Target, an archaeal metallochaperone: MEERKVKLRIYGMTCDDCVRTVSRGLKNQEGVRDVKVSLKDGIGEVEFDPTKVSPEGLLKNKVFEKPSHYKATLMEQ

Starting nanobody, numbered sequentially along the chain: QVQLVESGGGLVQPGGSLRLSCAASGFTFSHWAMNWVRQPPGKGLEWVSGIDNDGDFETYADSVEGRFTIIRDNDKKMVYLQMTSLKTEDTAVYYCAREKASEDFDISFYFAVEGQGTQVTVSS

All structures and outcomes here come from computed predictions, not from measurements.

## Candidate 1

The starting binder receives p.Glu99Lys, p.Lys100Gln and p.Phe105Tyr, and ranks far worse. In the starting design, binder Glu99 forms a salt bridge with target Arg9, while binder Lys100 and Phe105 lie against target Glu76 and Glu45, respectively. The variant cannot be placed reliably, so repulsion between the new lysine and target Arg9 is only a plausible cause.

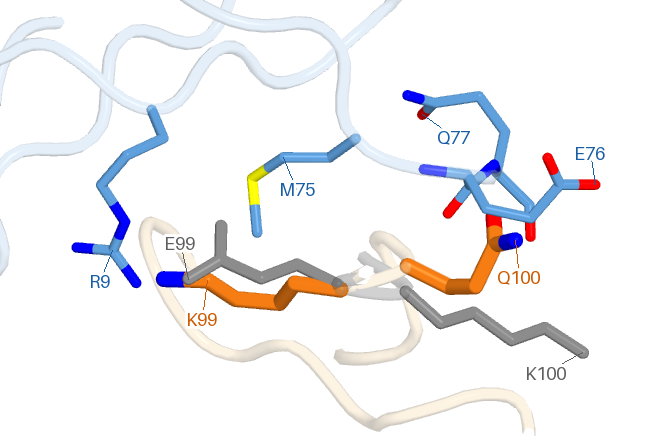
Mutations p.Glu99Lys and p.Lys100Gln overlaid on the earlier pose, with old side chains gray, new ones orange, and target Arg9, Met75, Glu76 and Gln77 blue. Dashes in these pictures mark polar contacts in a single prediction; the discussion ignores those that don't recur across predictions.

## Candidate 2

With p.Ile107Val and p.Ala112Asp, predicted affinity is lower than for the starting design. Neither original residue touches the target consistently, and the variant's pose is uncertain, so the contacts offer no explanation.

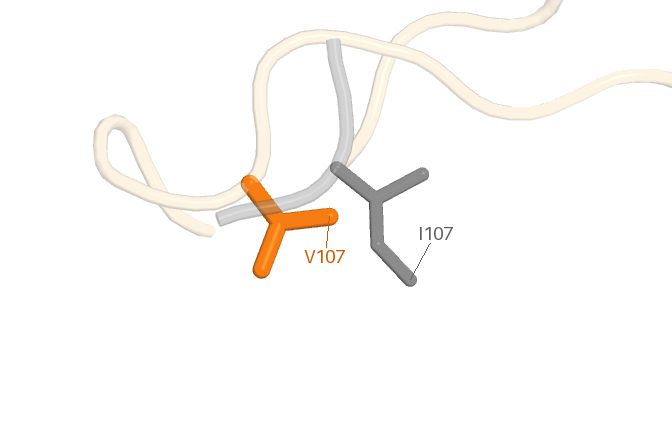
Mutation p.Ile107Val, with no target residue near enough to draw.

## Candidate 3

The combination of p.Ala33Gly, p.Phe57Arg and p.Lys100Gly is predicted to be very harmful. Binder Ala33, Phe57 and Lys100 originally meet target Thr73, Tyr11 and Glu76, respectively, and no dependable pose emerges without them. The glycines remove packing surface and may loosen the loops, while arginine puts a charge where a ring sat.

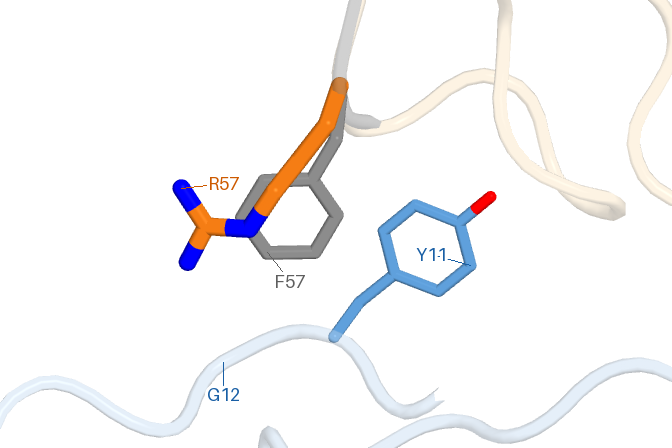
Mutation p.Phe57Arg overlaid on the earlier pose, beside target Tyr11 and Gly12.

## Candidate 4

After p.His31Leu, p.Glu58Ile and p.Ile107Val, predicted affinity rises sharply. Binder Leu31 keeps the histidine's backbone hydrogen bond to target Leu74 and extends its packing from target Leu59 to Glu56 and Leu74 as well. Binder Ile58 makes no lasting contact, and Val107 only grazes target Asp41. Elsewhere, target Lys71 gains a salt bridge from binder Asp52 and a hydrogen bond from binder Asn53, while binder Ala33 leaves target Thr73.

A nonpolar side chain against two leucines is an attractive explanation, although the three mutations are not separated. All carry forward in what is now the best design so far.

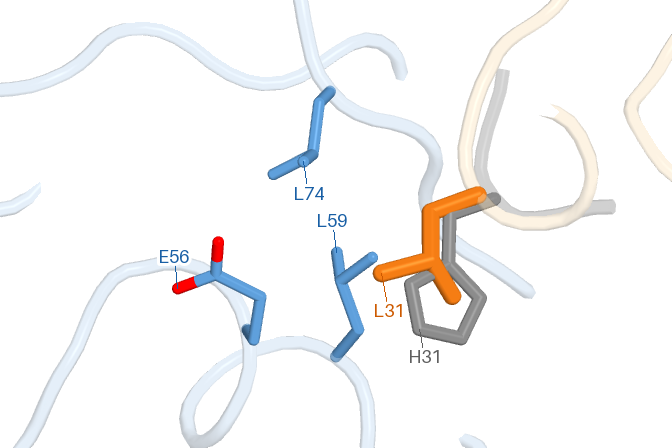
Mutation p.His31Leu with target Glu56, Leu59 and Leu74.

## Candidate 5

On its own, p.Glu99Trp ranks far worse than the best design so far. Tryptophan preserves the packing against target Arg9 and Met75 and the backbone hydrogen bond to target Glu76, but loses the salt bridge to Arg9. This suggests that bulk cannot replace negative charge here.

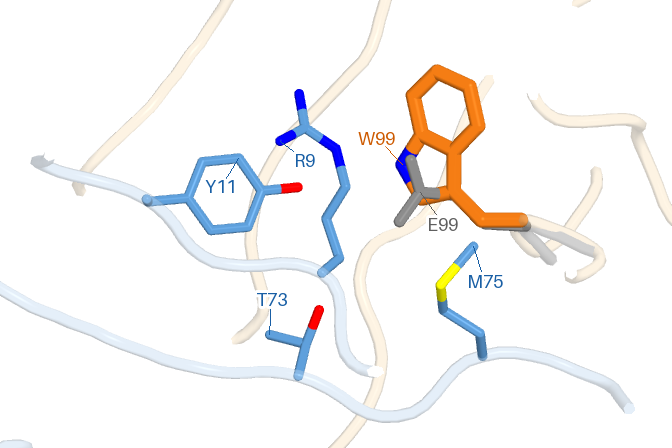
Mutation p.Glu99Trp with target Arg9, Tyr11, Thr73 and Met75.

## Candidate 6

Combining p.Asn53Glu, p.Glu99Lys and p.Lys100Trp makes predicted affinity fall steeply. The original side chains supply a hydrogen bond to target Lys71, a salt bridge to target Arg9 and packing against target Glu76, respectively. The variant has no trustworthy pose, though reversing the charge opposite Arg9 is again a suspect.

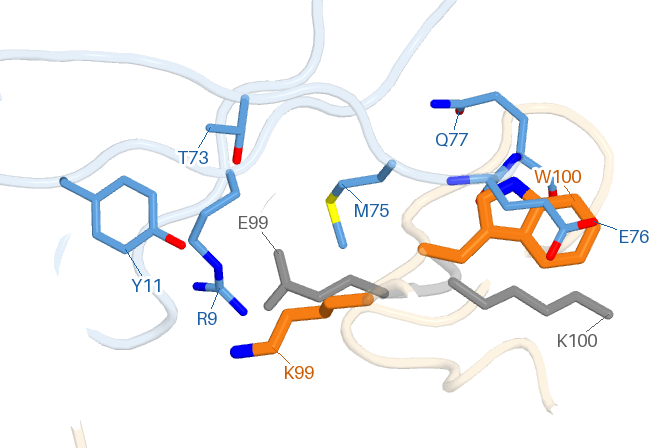
Mutations p.Glu99Lys and p.Lys100Trp overlaid on the earlier pose, near target Arg9, Met75 and Glu76.

## Candidate 7

This candidate carries p.Asp54Trp, p.Ala101Trp and p.Asp104Trp, and its predicted affinity is much lower. Binder position 54 trades salt bridges with target Lys66 and Lys71 for a glancing contact with Lys71. Binder Trp101 stays against target Lys7 but meets Ile43 instead of Met75. Backbone hydrogen bonds from binder positions 102 and 104 to target Lys7 disappear, as does binder Phe105's contact with target Glu45. Lost charge pairing and a displaced loop may both contribute.

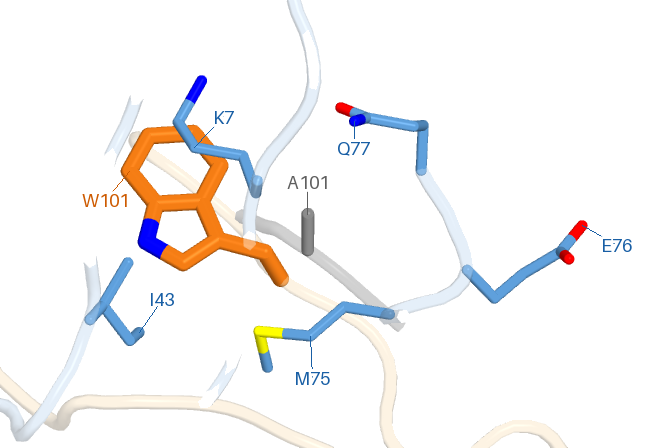
Mutation p.Ala101Trp with target Lys7, Ile43, Met75 and Glu76.

## Candidate 8

The pair p.Arg98Gly and p.Ser108Leu ranks far worse. Glycine cannot supply binder Arg98's salt bridge to target Glu76, and leucine adds bulk where binder Ser108 just reaches target Asp41. Either could matter, but the modelled complex is too uncertain to tell.

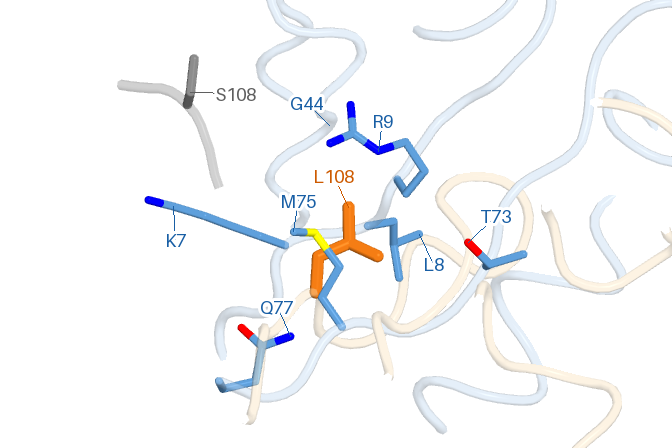
Mutation p.Ser108Leu overlaid on the earlier pose, near target Lys7, Arg9 and Met75.

## Candidate 9

Made alone, p.Ala112Asp is predicted to be helpful, and it joins the best design so far. The alanine hardly reaches target Glu76, whereas aspartate rests against it. That also brings two negative charges together, so the contacts do not readily explain the gain. The same mutation is part of the lower-ranked candidate 2, which suggests that its effect depends on the surrounding sequence.

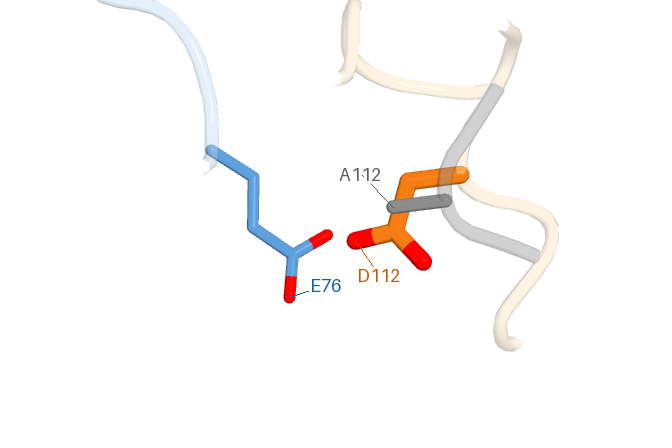
Mutation p.Ala112Asp beside target Glu76.

## Candidate 10

With p.Phe105Val and p.Ser108Pro, predicted affinity is higher, and both are kept in the best design so far. Binder position 105 gives up packing against target Lys36, Val37, Ser38 and Glu45, and binder Ala101 leaves target Met75. Binder Pro108 sits against target Asp41, which the serine only brushed. Proline may also steady the loop, but its contribution is not isolated.

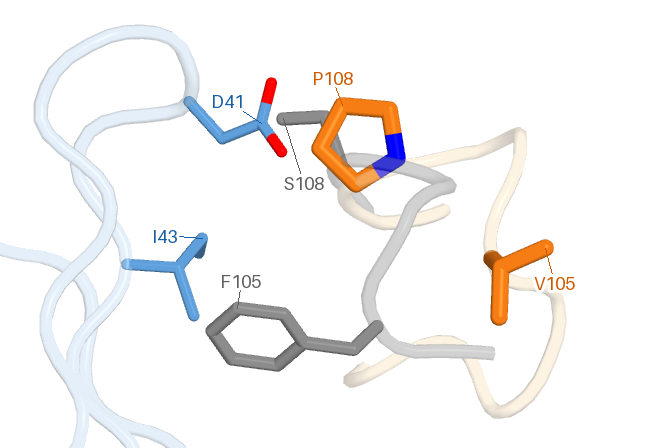
Mutations p.Phe105Val and p.Ser108Pro near target Asp41 and Ile43, with the old binder overlaid on the new pose.

## Candidate 11

Together, p.Asn53Tyr, p.Lys100Glu and p.Ser102Phe are predicted to be strongly harmful. Large rings replace small residues that hydrogen-bond to target Lys71 and Lys7, and an acid replaces the lysine beside target Glu76. Crowding and repulsion are possible, though there is no reliable pose to check.

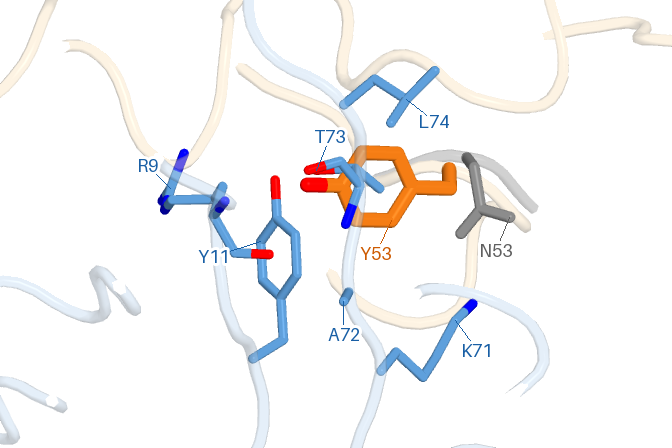
Mutation p.Asn53Tyr overlaid on the earlier pose, near target Tyr11, Lys71 and Thr73.

## Candidate 12

The candidate with p.Leu31Ser, p.Asp54Glu and p.Phe109Gly ranks worse. Binder Ser31 holds on to target Leu74 but loses Glu56 and Leu59. Binder Gly109 only skims target Arg9, Ile43 and Met75, where the ring covered Arg9 and Met75. Binder Glu54 retains both salt bridges, so reduced packing at positions 31 and 109 seems the likelier cause.

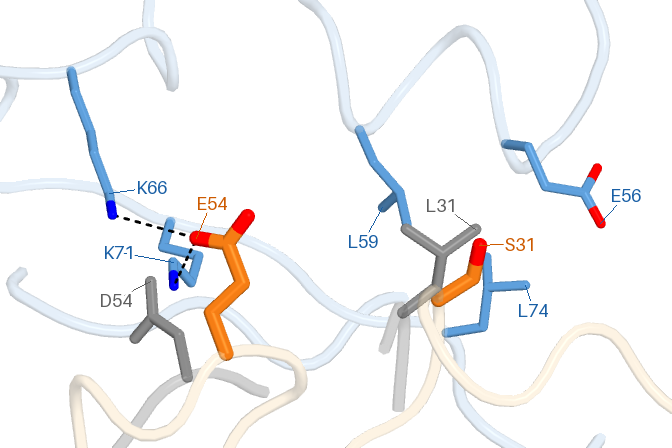
Mutations p.Leu31Ser and p.Asp54Glu with target Leu59, Lys66, Lys71 and Leu74.

## Candidate 13

When p.Trp32Lys and p.Asp52Val are introduced, predicted affinity falls a long way. Binder Lys32 gains a salt bridge to target Glu76 but loses the tryptophan's contacts with target Leu74 and Met75. Binder Val52 touches target Lys71 without pairing with its charge, and the hydrogen bonds from binder Leu31 and Asn53 vanish. One new salt bridge apparently cannot offset these losses.

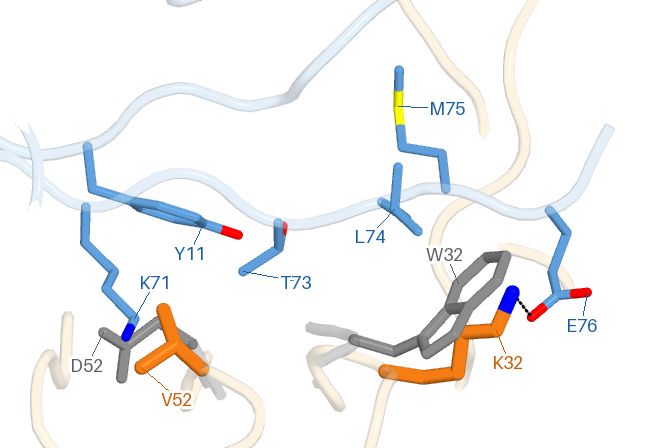
Mutations p.Trp32Lys and p.Asp52Val with target Tyr11, Lys71, Leu74, Met75 and Glu76.

## Candidate 14

Mutations p.Asp54Asn and p.Phe57Ser give a much lower predicted affinity. Binder Asn54 offers a hydrogen bond to target Lys71 in place of salt bridges to Lys66 and Lys71. Binder Ser57 still meets target Tyr11 but no longer Gly12 or Lys71. The pose shifts, suggesting that the charge, the ring or both help seat this loop.

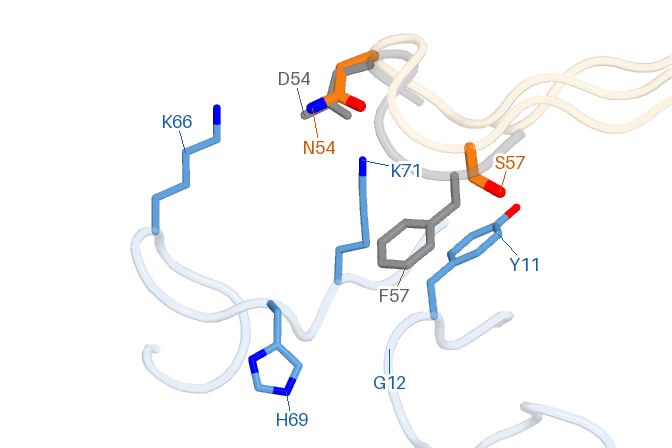
Mutations p.Phe57Ser and p.Asp54Asn with target Tyr11, Gly12, Lys66 and Lys71.

## Candidate 15

Carrying p.Asp52Leu and p.Glu99Tyr, the binder ranks far worse. Both new residues pack against the target, and binder Tyr99 adds a hydrogen bond to target Tyr11. However, target Arg9 loses its salt bridge, and target Lys71 loses those from binder positions 52, 54 and 56. New hydrogen bonds from binder Ala33 and Asn53 to target Thr73 appear to be poor compensation.

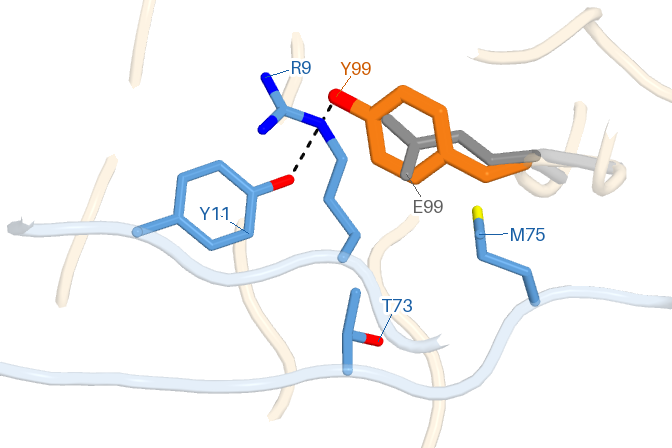
Mutation p.Glu99Tyr with target Arg9, Tyr11, Thr73 and Met75.

## Candidate 16

The set p.Asp54Trp, p.Asp56Tyr and p.Phe109Asp is predicted to be very harmful. It removes two acids that each pair with target Lys66 and Lys71, along with the ring lying on target Arg9 and Met75. These losses could explain why no convincing pose is found.

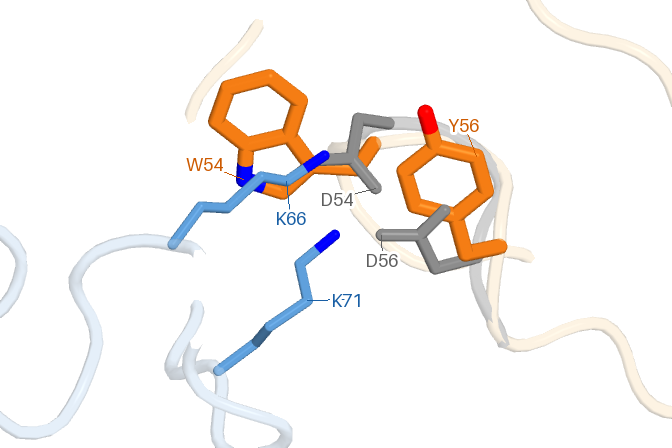
Mutations p.Asp56Tyr and p.Asp54Trp overlaid on the earlier pose, beside target Lys66 and Lys71.

## Candidate 17

With p.Leu31Val, p.Ser102Ile and p.Phe109Thr, predicted affinity falls sharply. The shorter binder Val31 no longer reaches target Glu56, while binder Ile102 keeps the backbone hydrogen bond to target Lys7. Binder Thr109 exchanges packing against target Arg9 and Met75 for a hydrogen bond to Arg9. Lost packing may contribute, but it does not explain why the fall is larger than in candidate 12.

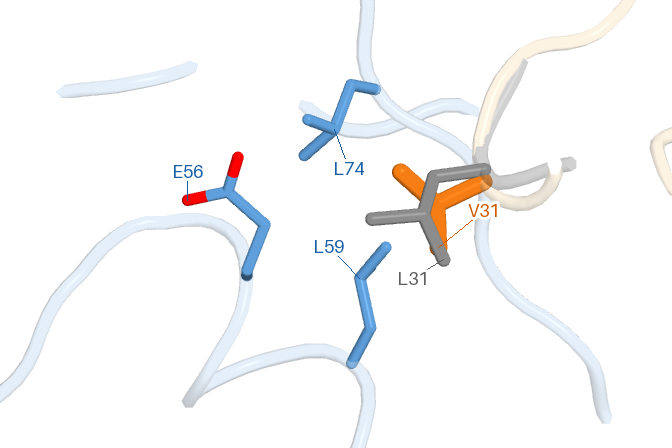
Mutation p.Leu31Val with target Glu56, Leu59 and Leu74.

## What the predictions favor

Candidate 10 is the best design overall and ranks far better than the start. It carries p.His31Leu, p.Glu58Ile, p.Phe105Val, p.Ile107Val, p.Ser108Pro and p.Ala112Asp.

Final sequence: QVQLVESGGGLVQPGGSLRLSCAASGFTFSLWAMNWVRQPPGKGLEWVSGIDNDGDFITYADSVEGRFTIIRDNDKKMVYLQMTSLKTEDTAVYYCAREKASEDVDVPFYFDVEGQGTQVTVSS

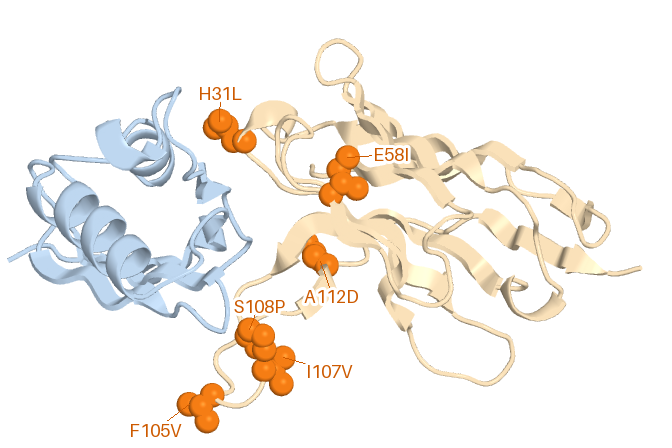
The final complex, with the target pale blue, the binder pale orange and side chains that differ from the start as orange spheres.

The predictions favor acids facing the target's basic residues. Binder Glu99 opposite target Arg9 has the clearest support, from a single mutation. Grouped mutations also point to binder Asp52, Asp54 and Asp56 around target Lys71, with the latter two reaching target Lys66 too. In the opposite polarity, binder Arg98 pairs with target Glu76.

Around these charges, the favored packing is nonpolar or aromatic: binder Leu31 on target Leu59 and Leu74, binder Trp32 along target Leu74 to Glu76, binder Phe57 on target Tyr11, and binder Phe109 on target Arg9 and Met75. Binder Pro108 and Asp112 accompany predicted gains for less certain reasons.

The predictions argue against neutralizing or reversing the salt-bridging residues, shrinking the packing side chains at binder positions 31, 32, 57 and 109, or placing large rings at the small binder residues Asn53, Ala101 and Ser102. Most of these cautions rest on mutations made together.